User: The target is the bacterial regulatory protein RecX.

Target sequence: MGIRIMEERKIRLLDAEGLWTYALKVLAGRAYSAGELREKLRRRAERAGDVEDILARLKEHRYLDDRRFAEGFAASRLSNEKHGRTRVLQDLRQHRIAPSLAERTVKEAYRAVDEETLIEDWIRRKYRLATREGLFAEDKDMAGAYRRLLRAGFRTGEIVKVLKRFAKNPDLLDSFEPPQEE

Starting binder: QKRKRKKEKIKEKLEEIAEKIQYKSEEIISAKKNIKNSKNSDIKEELKKKMKELRLLRKELLKIFKKFKKAQ

Predicted structure:
């Protein structure tokens, strides 16, 4: 197999001093977990050993803190996106947050959250209240909303409860629940 | 030498701004927790101000980072 790329991408590798200032610039753009930043620094590091030294120094200065990242992430997803617990937990894991930290963070962030209310808030942000008879005029719109709410991290039973309050055809929602094991 | 000391002063400024960004980010996290518990419009407006301040701090850090790269 030959290289089919017409031009090689030139990556400017950085010594320890350059890697440090690059890390500060990267963190200025947004928060990162230690695992995410490690991968980003590895692509730019002249010496692989400098990456771990830079991460340790960032943690010592509290510029890098996985607990702070996870707390900020969960708070933002709850307040801005109205995401459910399952979605935020999955996303924290994808951001390389340790499973135990992700679980504790989500538990704390959602301690006082009523899931039905959160689903209603999510619906109001994504859909305009259209009619007094029902928010979704067609069955395919309801199925689409159901799938979007699942992707947003809400539990099936809570989704069905809330959608039935807005549905033109509430009986359709009975087919969306997970199959019962026999 | 002298260039090394100028570059070090630019690096110290970068670290100073990074610390301000970290502090502001923690304030924003706390403010978002308060909005979760309250629908007060004054709290939401305060959050907007903090986010604007963070954006300005980030712009300043990028300017100084460019100066550091030029000094290399």
């Amino acid at each position: 197999m030959g290289i089919r790329i017409m031009e090689e991408r030139k990556i400017r590798l950085l010594d320890a001093e350059g890697l440090w200032t690059y890390a500060l610039k990267v963190l200025a753009g947004r928060a990162y977990s230690a695992g995410e930043l490690r991968e980003k620094l590895r692509r730019r590091a002249e010496r692989a050993g400098d990456v771990e030294d830079i991460l340790a120094r960032l943690k010592e200065h509290r510029y890098l803190d996985d607990r702070r990242f996870a707390e900020g992430f969960a708070a933002s997803r709850l307040s801005n996106e109205k995401h459910g617990r399952t979605r935020v937990l999955q996303d924290l894991r994808q951001h390389r947050i340790a499973p135990s930290l992700a679980e504790r963070t989500v538990k704390e962030a959602y301690r006082a959250v009523d899931e039905e209310t959160l689903i209603e808030d999510w619906i109001r942000r994504k859909y305009r209240l259209a009619t007094r008879e029902g928010l979704f005029a067609e069955d395919k719109d309801m199925a689409g909303a159901y799938r979007r709410l699942l992707r947003a991290g809400f539990r099936t039973g809570e989704i069905v409860k809330v959608l039935k309050r807005f549905a033109k055809n509430p009986d359709l929602l009975d087919s969306f629940e997970p199959p019962q094991e026999e | 030498q002298k260039r090394k000391r100028k570059k070090e002063k630019i690096k110290e400024k970068l670290e100073e701004i990074a610390e301000k960004i970290q502090y502001k980010s923690e304030e924003i996290i706390s403010a978002k927790k308060n909005i979760k518990n309250s629908k007060n419009s004054d709290i939401k407006e305060e959050l907007k101000k903090k986010m604007k301040e963070l954006r300005l701090l980030r712009k300043e850090l990028l300017k100084i980072f460019k100066k550091f790269k030029k000094a290399q």

All structures and effects discussed here are computed, and none has been confirmed by experiment.

What does Phe65→Ile do in the binder's second helix?

Model: It is predicted to diminish binding. The replacement trades an aromatic ring for a smaller, branched side chain. Neither version has a reliably placed binding pose, so no particular contact can be blamed, and the starting design remains the template.

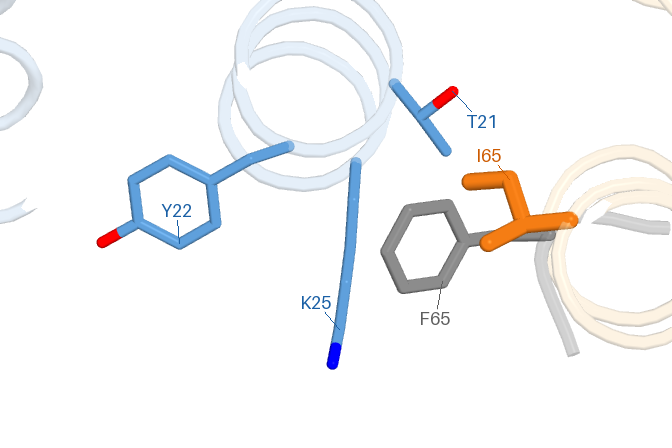
Phe65→Ile near the target's Thr21, Tyr22 and Lys25, with the old side chain in gray, the new one in orange and target residues in blue. These views use one predicted model apiece and draw its polar contacts as dashes; some don't hold up in repeat predictions, and the text doesn't count them.

User: What about Ala18→Lys, in the first helix?

Model: Predicted binding is weaker. A methyl group gives way to a long, positively charged side chain, but with the binder's placement uncertain before and after, contacts offer no explanation.

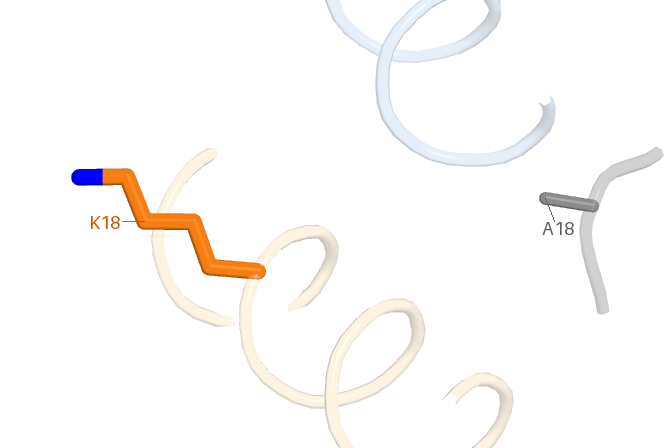
Ala18→Lys, with no target residue close enough to draw.

User: And Leu62→Ile, in the second helix?

Model: This variant underperforms in silico. Isoleucine matches leucine in size but branches closer to the backbone, which generally suits helices less well. Without a dependable pose for either design, that is only a possible reason.

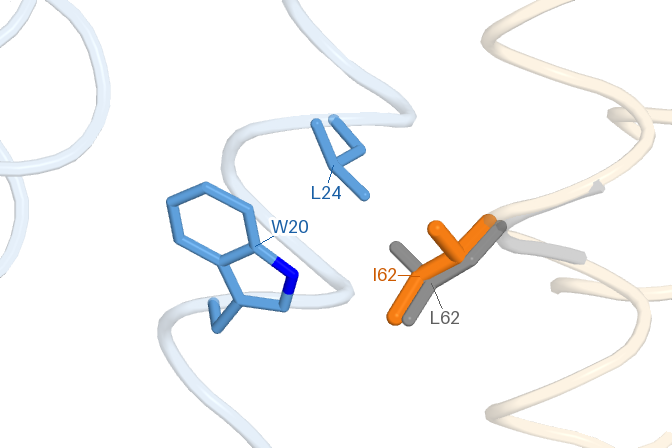
Leu62→Ile beside the target's Trp20 and Leu24.

User: How do Lys11→Asn and Glu15→Phe fare together?

Model: The predicted effect is negative. The pair removes a positive and a negative charge from the first helix and adds an aromatic ring. The pose stays unresolved, and the two effects cannot be separated.

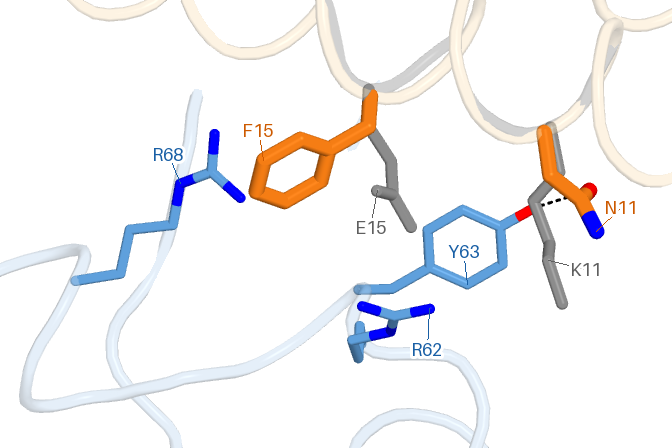
Lys11→Asn and Glu15→Phe, with the target's Arg62, Tyr63 and Arg68.

User: What if Glu15→Trp is paired with Glu26→Gln?

Model: That variant is expected to be a weaker binder. Both acidic side chains become neutral, one of them much bulkier. There is still no trustworthy interface to interpret, so neither replacement can be singled out. The template is unchanged.

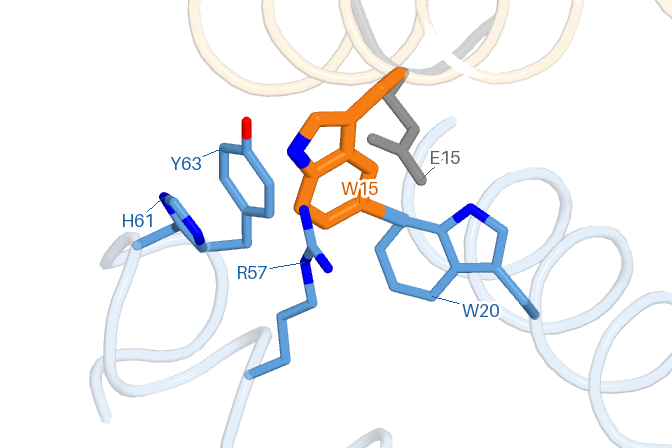
Glu15→Trp near the target's Trp20, Arg57, His61 and Tyr63.

User: What does Glu26→Gly do by itself?

Model: It is predicted to boost binding, and this variant becomes the template. The binder now adopts a well-defined pose, although its Gly26 makes no consistent contact with the target. Removing the side chain or its charge may let the first helix settle, but the contacts do not show why.

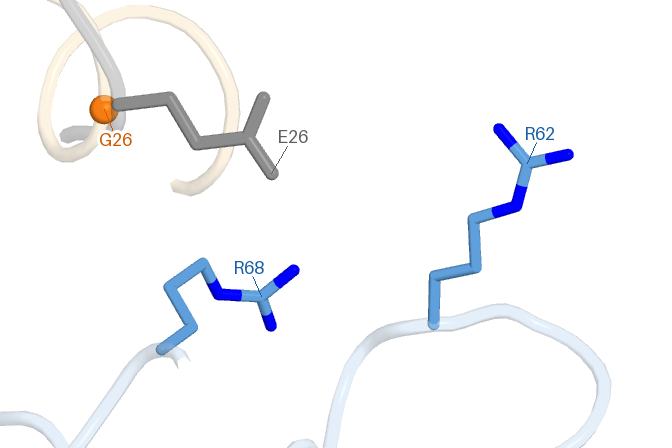
Glu26→Gly, with the target's Arg62 and Arg68.

User: How about Arg58→Phe with Phe68→Asn, both in the second helix?

Model: Predicted binding is much weaker. In the template, the binder's Arg58 hydrogen-bonds to the backbone of the target's Ala28 and Gly29 and rests against Ala28. The binder's Phe68 lies against the target's Glu17 and Thr21.

With both replaced, the pose becomes uncertain again. Phenylalanine cannot donate those hydrogen bonds and asparagine lacks a broad nonpolar face, so either change could be responsible.

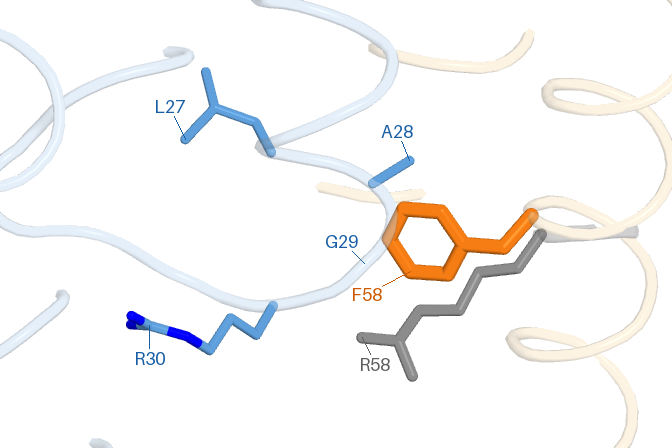
Arg58→Phe beside the target's Leu27, Ala28, Gly29 and Arg30.

User: What happens with Ile29→Thr and Lys36→Val in the first helix?

Model: The variant outperforms the template in silico by a wide margin and takes its place. The binder's Ile29 touches the target's Gly72, while Thr29 reaches Glu71 as well. Its Lys36 only grazes the target's Leu78, Ala112 and Val113, whereas Val36 sits against Leu78 and Ser79.

Nearby, the binder's Lys32 gains packing and a hydrogen bond with the target's Ser76, and its Lys33 meets the target's Glu71. A hydrogen bond from binder Gln22 to target Arg68 is lost. Smaller side chains plausibly let this stretch lie closer to the target, though the credit belongs to the pair.

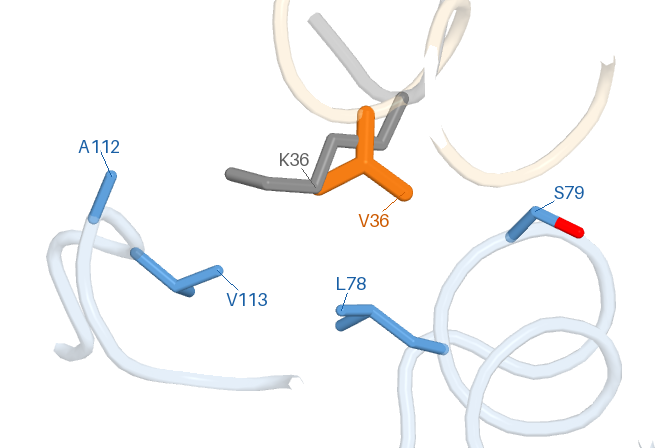
Lys36→Val, with the target's Leu78, Ser79, Ala112 and Val113.

User: What is the effect of Leu61→Lys?

Model: It is predicted to diminish binding sharply. The binder's Leu61, in the second helix, nestles against the target's Lys25 and Ala28, and with lysine there the binder has no reliable placement. The site probably needs a nonpolar side chain, and a positive charge beside the target's Lys25 may add to the cost.

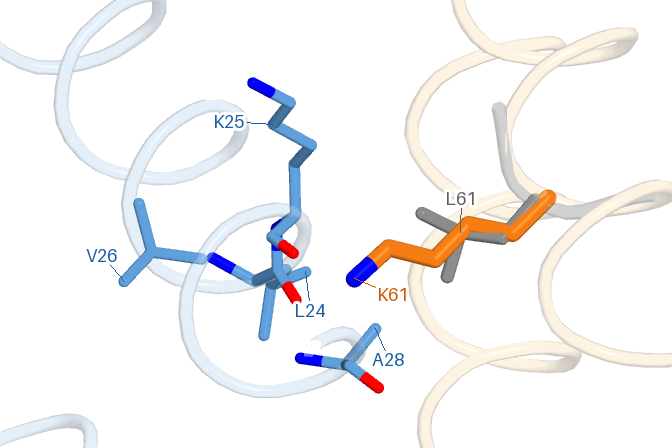
Leu61→Lys near the target's Leu24, Lys25, Val26 and Ala28.

User: And Arg58→His alone?

Model: The predicted effect is strongly negative. The defined pose disappears, along with the arginine's hydrogen bonds to the backbone of the target's Ala28 and Gly29. Histidine can donate hydrogen bonds, but it is shorter and usually uncharged. This suggests that arginine's reach and charged tip matter, which also fits the variant containing Phe58.

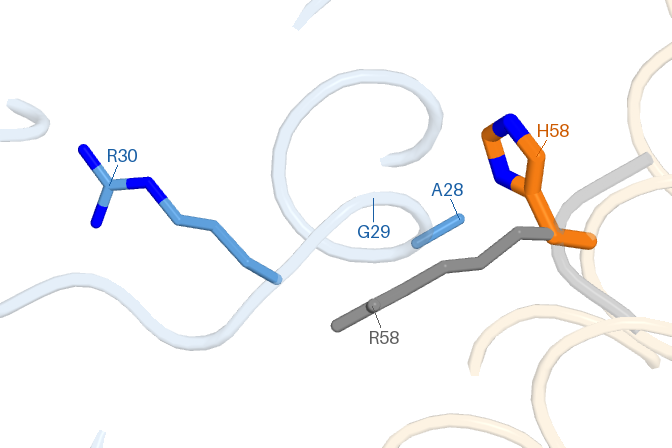
Arg58→His beside the target's Ala28, Gly29 and Arg30.

User: What does Ser25→Arg do in the first helix?

Model: This variant is expected to be a stronger binder and becomes the template. The binder's Ser25 has no lasting contact with the target. Arg25 hydrogen-bonds to the backbone of the target's Leu27 and Ala28 and lies against Arg30 and Ala31.

These target residues sit where a helix ends in a loop. Such places often expose backbone carbonyls, which likely suit a long, positively charged hydrogen-bond donor.

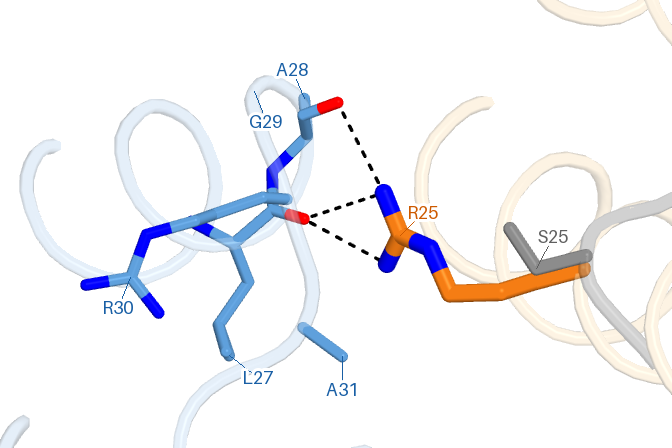
Ser25→Arg, with the target's Leu27, Ala28, Gly29, Arg30 and Ala31.

User: How do Lys2→Ala and Gln22→Arg compare with that template?

Model: Predicted binding is essentially unchanged, so the template stays. Binder position 2 does not engage the target with either side chain. The binder's Gln22 touches the target's Tyr63 and, in this template, again hydrogen-bonds to Arg68.

Arg22 loses that bond and lies against the target's Arg62, Tyr63 and Arg68, bringing its positive charge near both arginines. The broader contact may offset the repulsion and the missing bond.

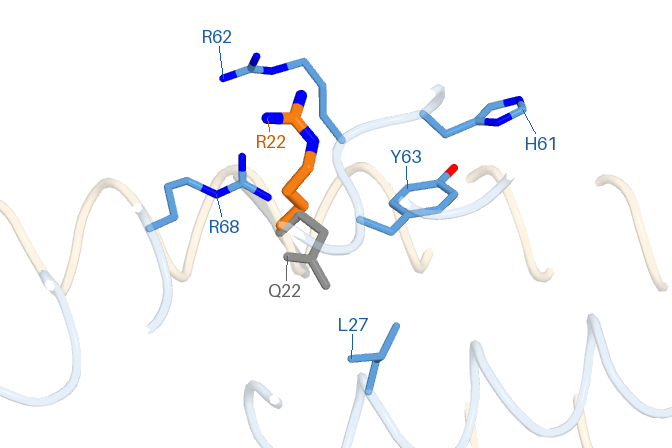
Gln22→Arg among the target's Leu27, His61, Arg62, Tyr63 and Arg68.

User: What about Leu61→Gln?

Model: It underperforms badly in silico. Where leucine fits against the target's Lys25 and Ala28, glutamine only brushes them and Leu24. The binder's Lys11 and Leu14 also lose their packing on the target's Thr21, and its Glu8 no longer sits near the like-charged target Glu17.

Glutamine is neutral, so charge alone cannot explain both results at position 61. Loss of leucine's nonpolar packing is the likelier common cause.

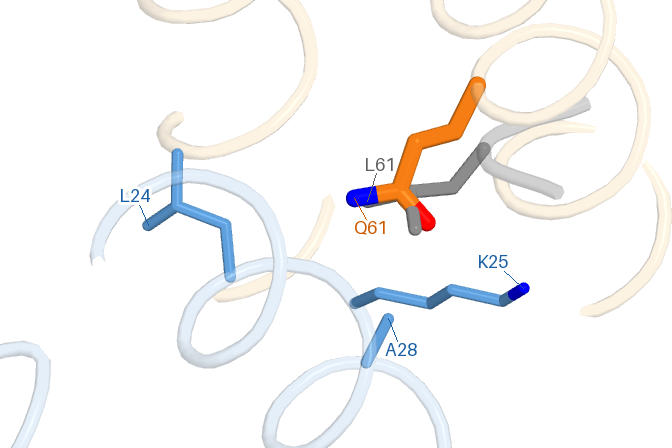
Leu61→Gln beside the target's Leu24, Lys25 and Ala28.

User: And Glu15→Ile?

Model: Predicted binding is far weaker. The binder's Glu15 packs against and hydrogen-bonds to the target's Trp20, forms a salt bridge with Arg57, and has a backbone-mediated hydrogen bond with Tyr63. Isoleucine makes only glancing contact with Trp20, Leu24 and Tyr63.

The binder's Lys11 also comes away from the target's Thr21, and its Leu14 from Leu24. The glutamate's polar network therefore appears to hold this part of the helix in place.

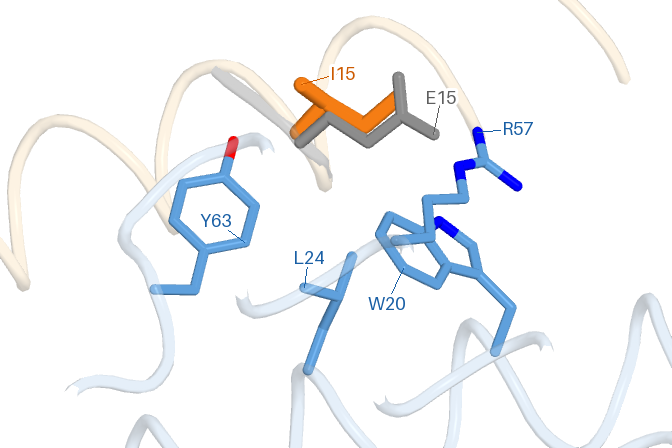
Glu15→Ile, with the target's Trp20, Leu24, Arg57 and Tyr63.

User: What does Lys32→Leu do?

Model: The predicted effect is about neutral, and the template is kept. The binder's Lys32 rests on the target's Ala75 and Ser76 and hydrogen-bonds to Ser76. Leucine gives up the bond but keeps that packing and extends it to Ser79, which may compensate.

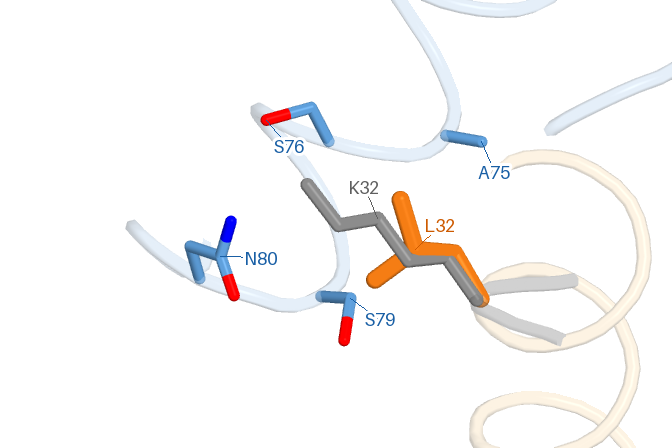
Lys32→Leu near the target's Ala75, Ser76, Ser79 and Asn80.

User: How do Glu15→Val and Val36→Leu fare together?

Model: This variant is expected to be a much weaker binder. Val15 loses the glutamate's hydrogen bonds and salt bridge, scarcely reaching the target's Trp20, Leu24 and Tyr63. The binder's Lys11 loses its packing on target Thr21, and its Leu14 and Ala18 lose theirs on Leu24.

Leu36 meets the same target residues as valine, Leu78 and Ser79. The resemblance to Glu15→Ile points toward position 15, although Val36→Leu is not tested alone.

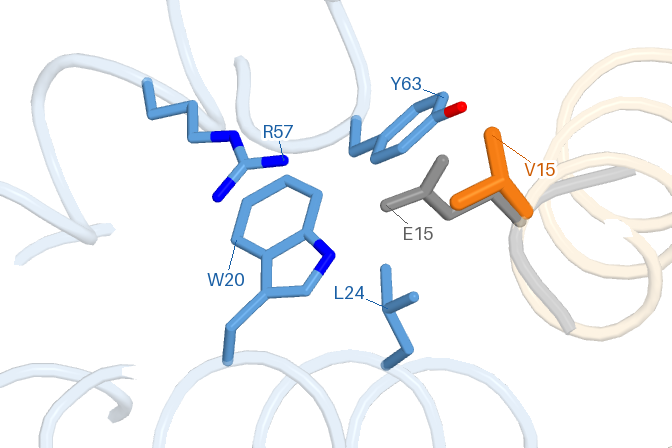
Glu15→Val, with the target's Trp20, Leu24, Arg57 and Tyr63.

User: Which design comes out best overall?

Model: It is the template carrying Ser25→Arg, Glu26→Gly, Ile29→Thr and Lys36→Val. Its interface is confidently modelled, and its predicted binding is far stronger than the starting design's.

Final binder: QKRKRKKEKIKEKLEEIAEKIQYKRGEITSAKKNIVNSKNSDIKEELKKKMKELRLLRKELLKIFKKFKKAQ

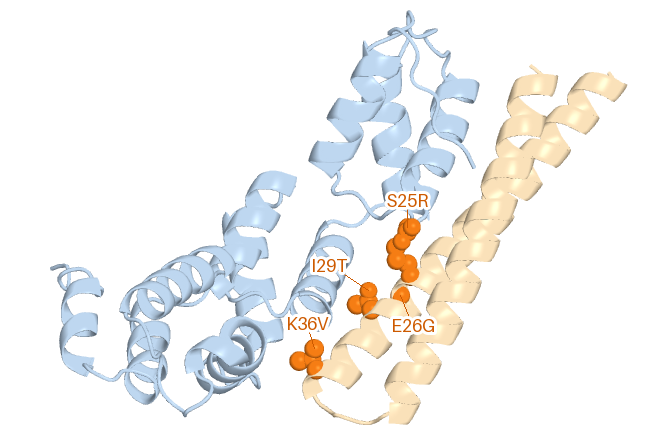
The final complex, with the target in pale blue, the binder in pale orange and side chains that differ from the start as orange spheres.

User: What does this target want from a binder?

Model: The predictions favor polar anchors around a nonpolar patch. Binder position 15 prefers glutamate, facing the target's Trp20, Arg57 and Tyr63. Positions 25 and 58 prefer arginine, donating hydrogen bonds to the target's backbone from Leu27 to Gly29. Position 61 prefers leucine, against the target's Lys25 and Ala28.

The binder's Leu14, Ala18, Leu62, Phe65 and Phe68 extend the modelled packing along that target helix, though the evidence for their individual roles is thinner. Farther along the binder's first helix, the predictions favor glycine at 26 and the compact pair Thr29 and Val36, which lie against the target's Glu71, Gly72, Leu78 and Ser79. Positions 2, 22 and 32 appear more tolerant.

The predictions argue against nonpolar replacements for the binder's Glu15, polar or charged ones for its Leu61, and ring side chains in place of its Arg58.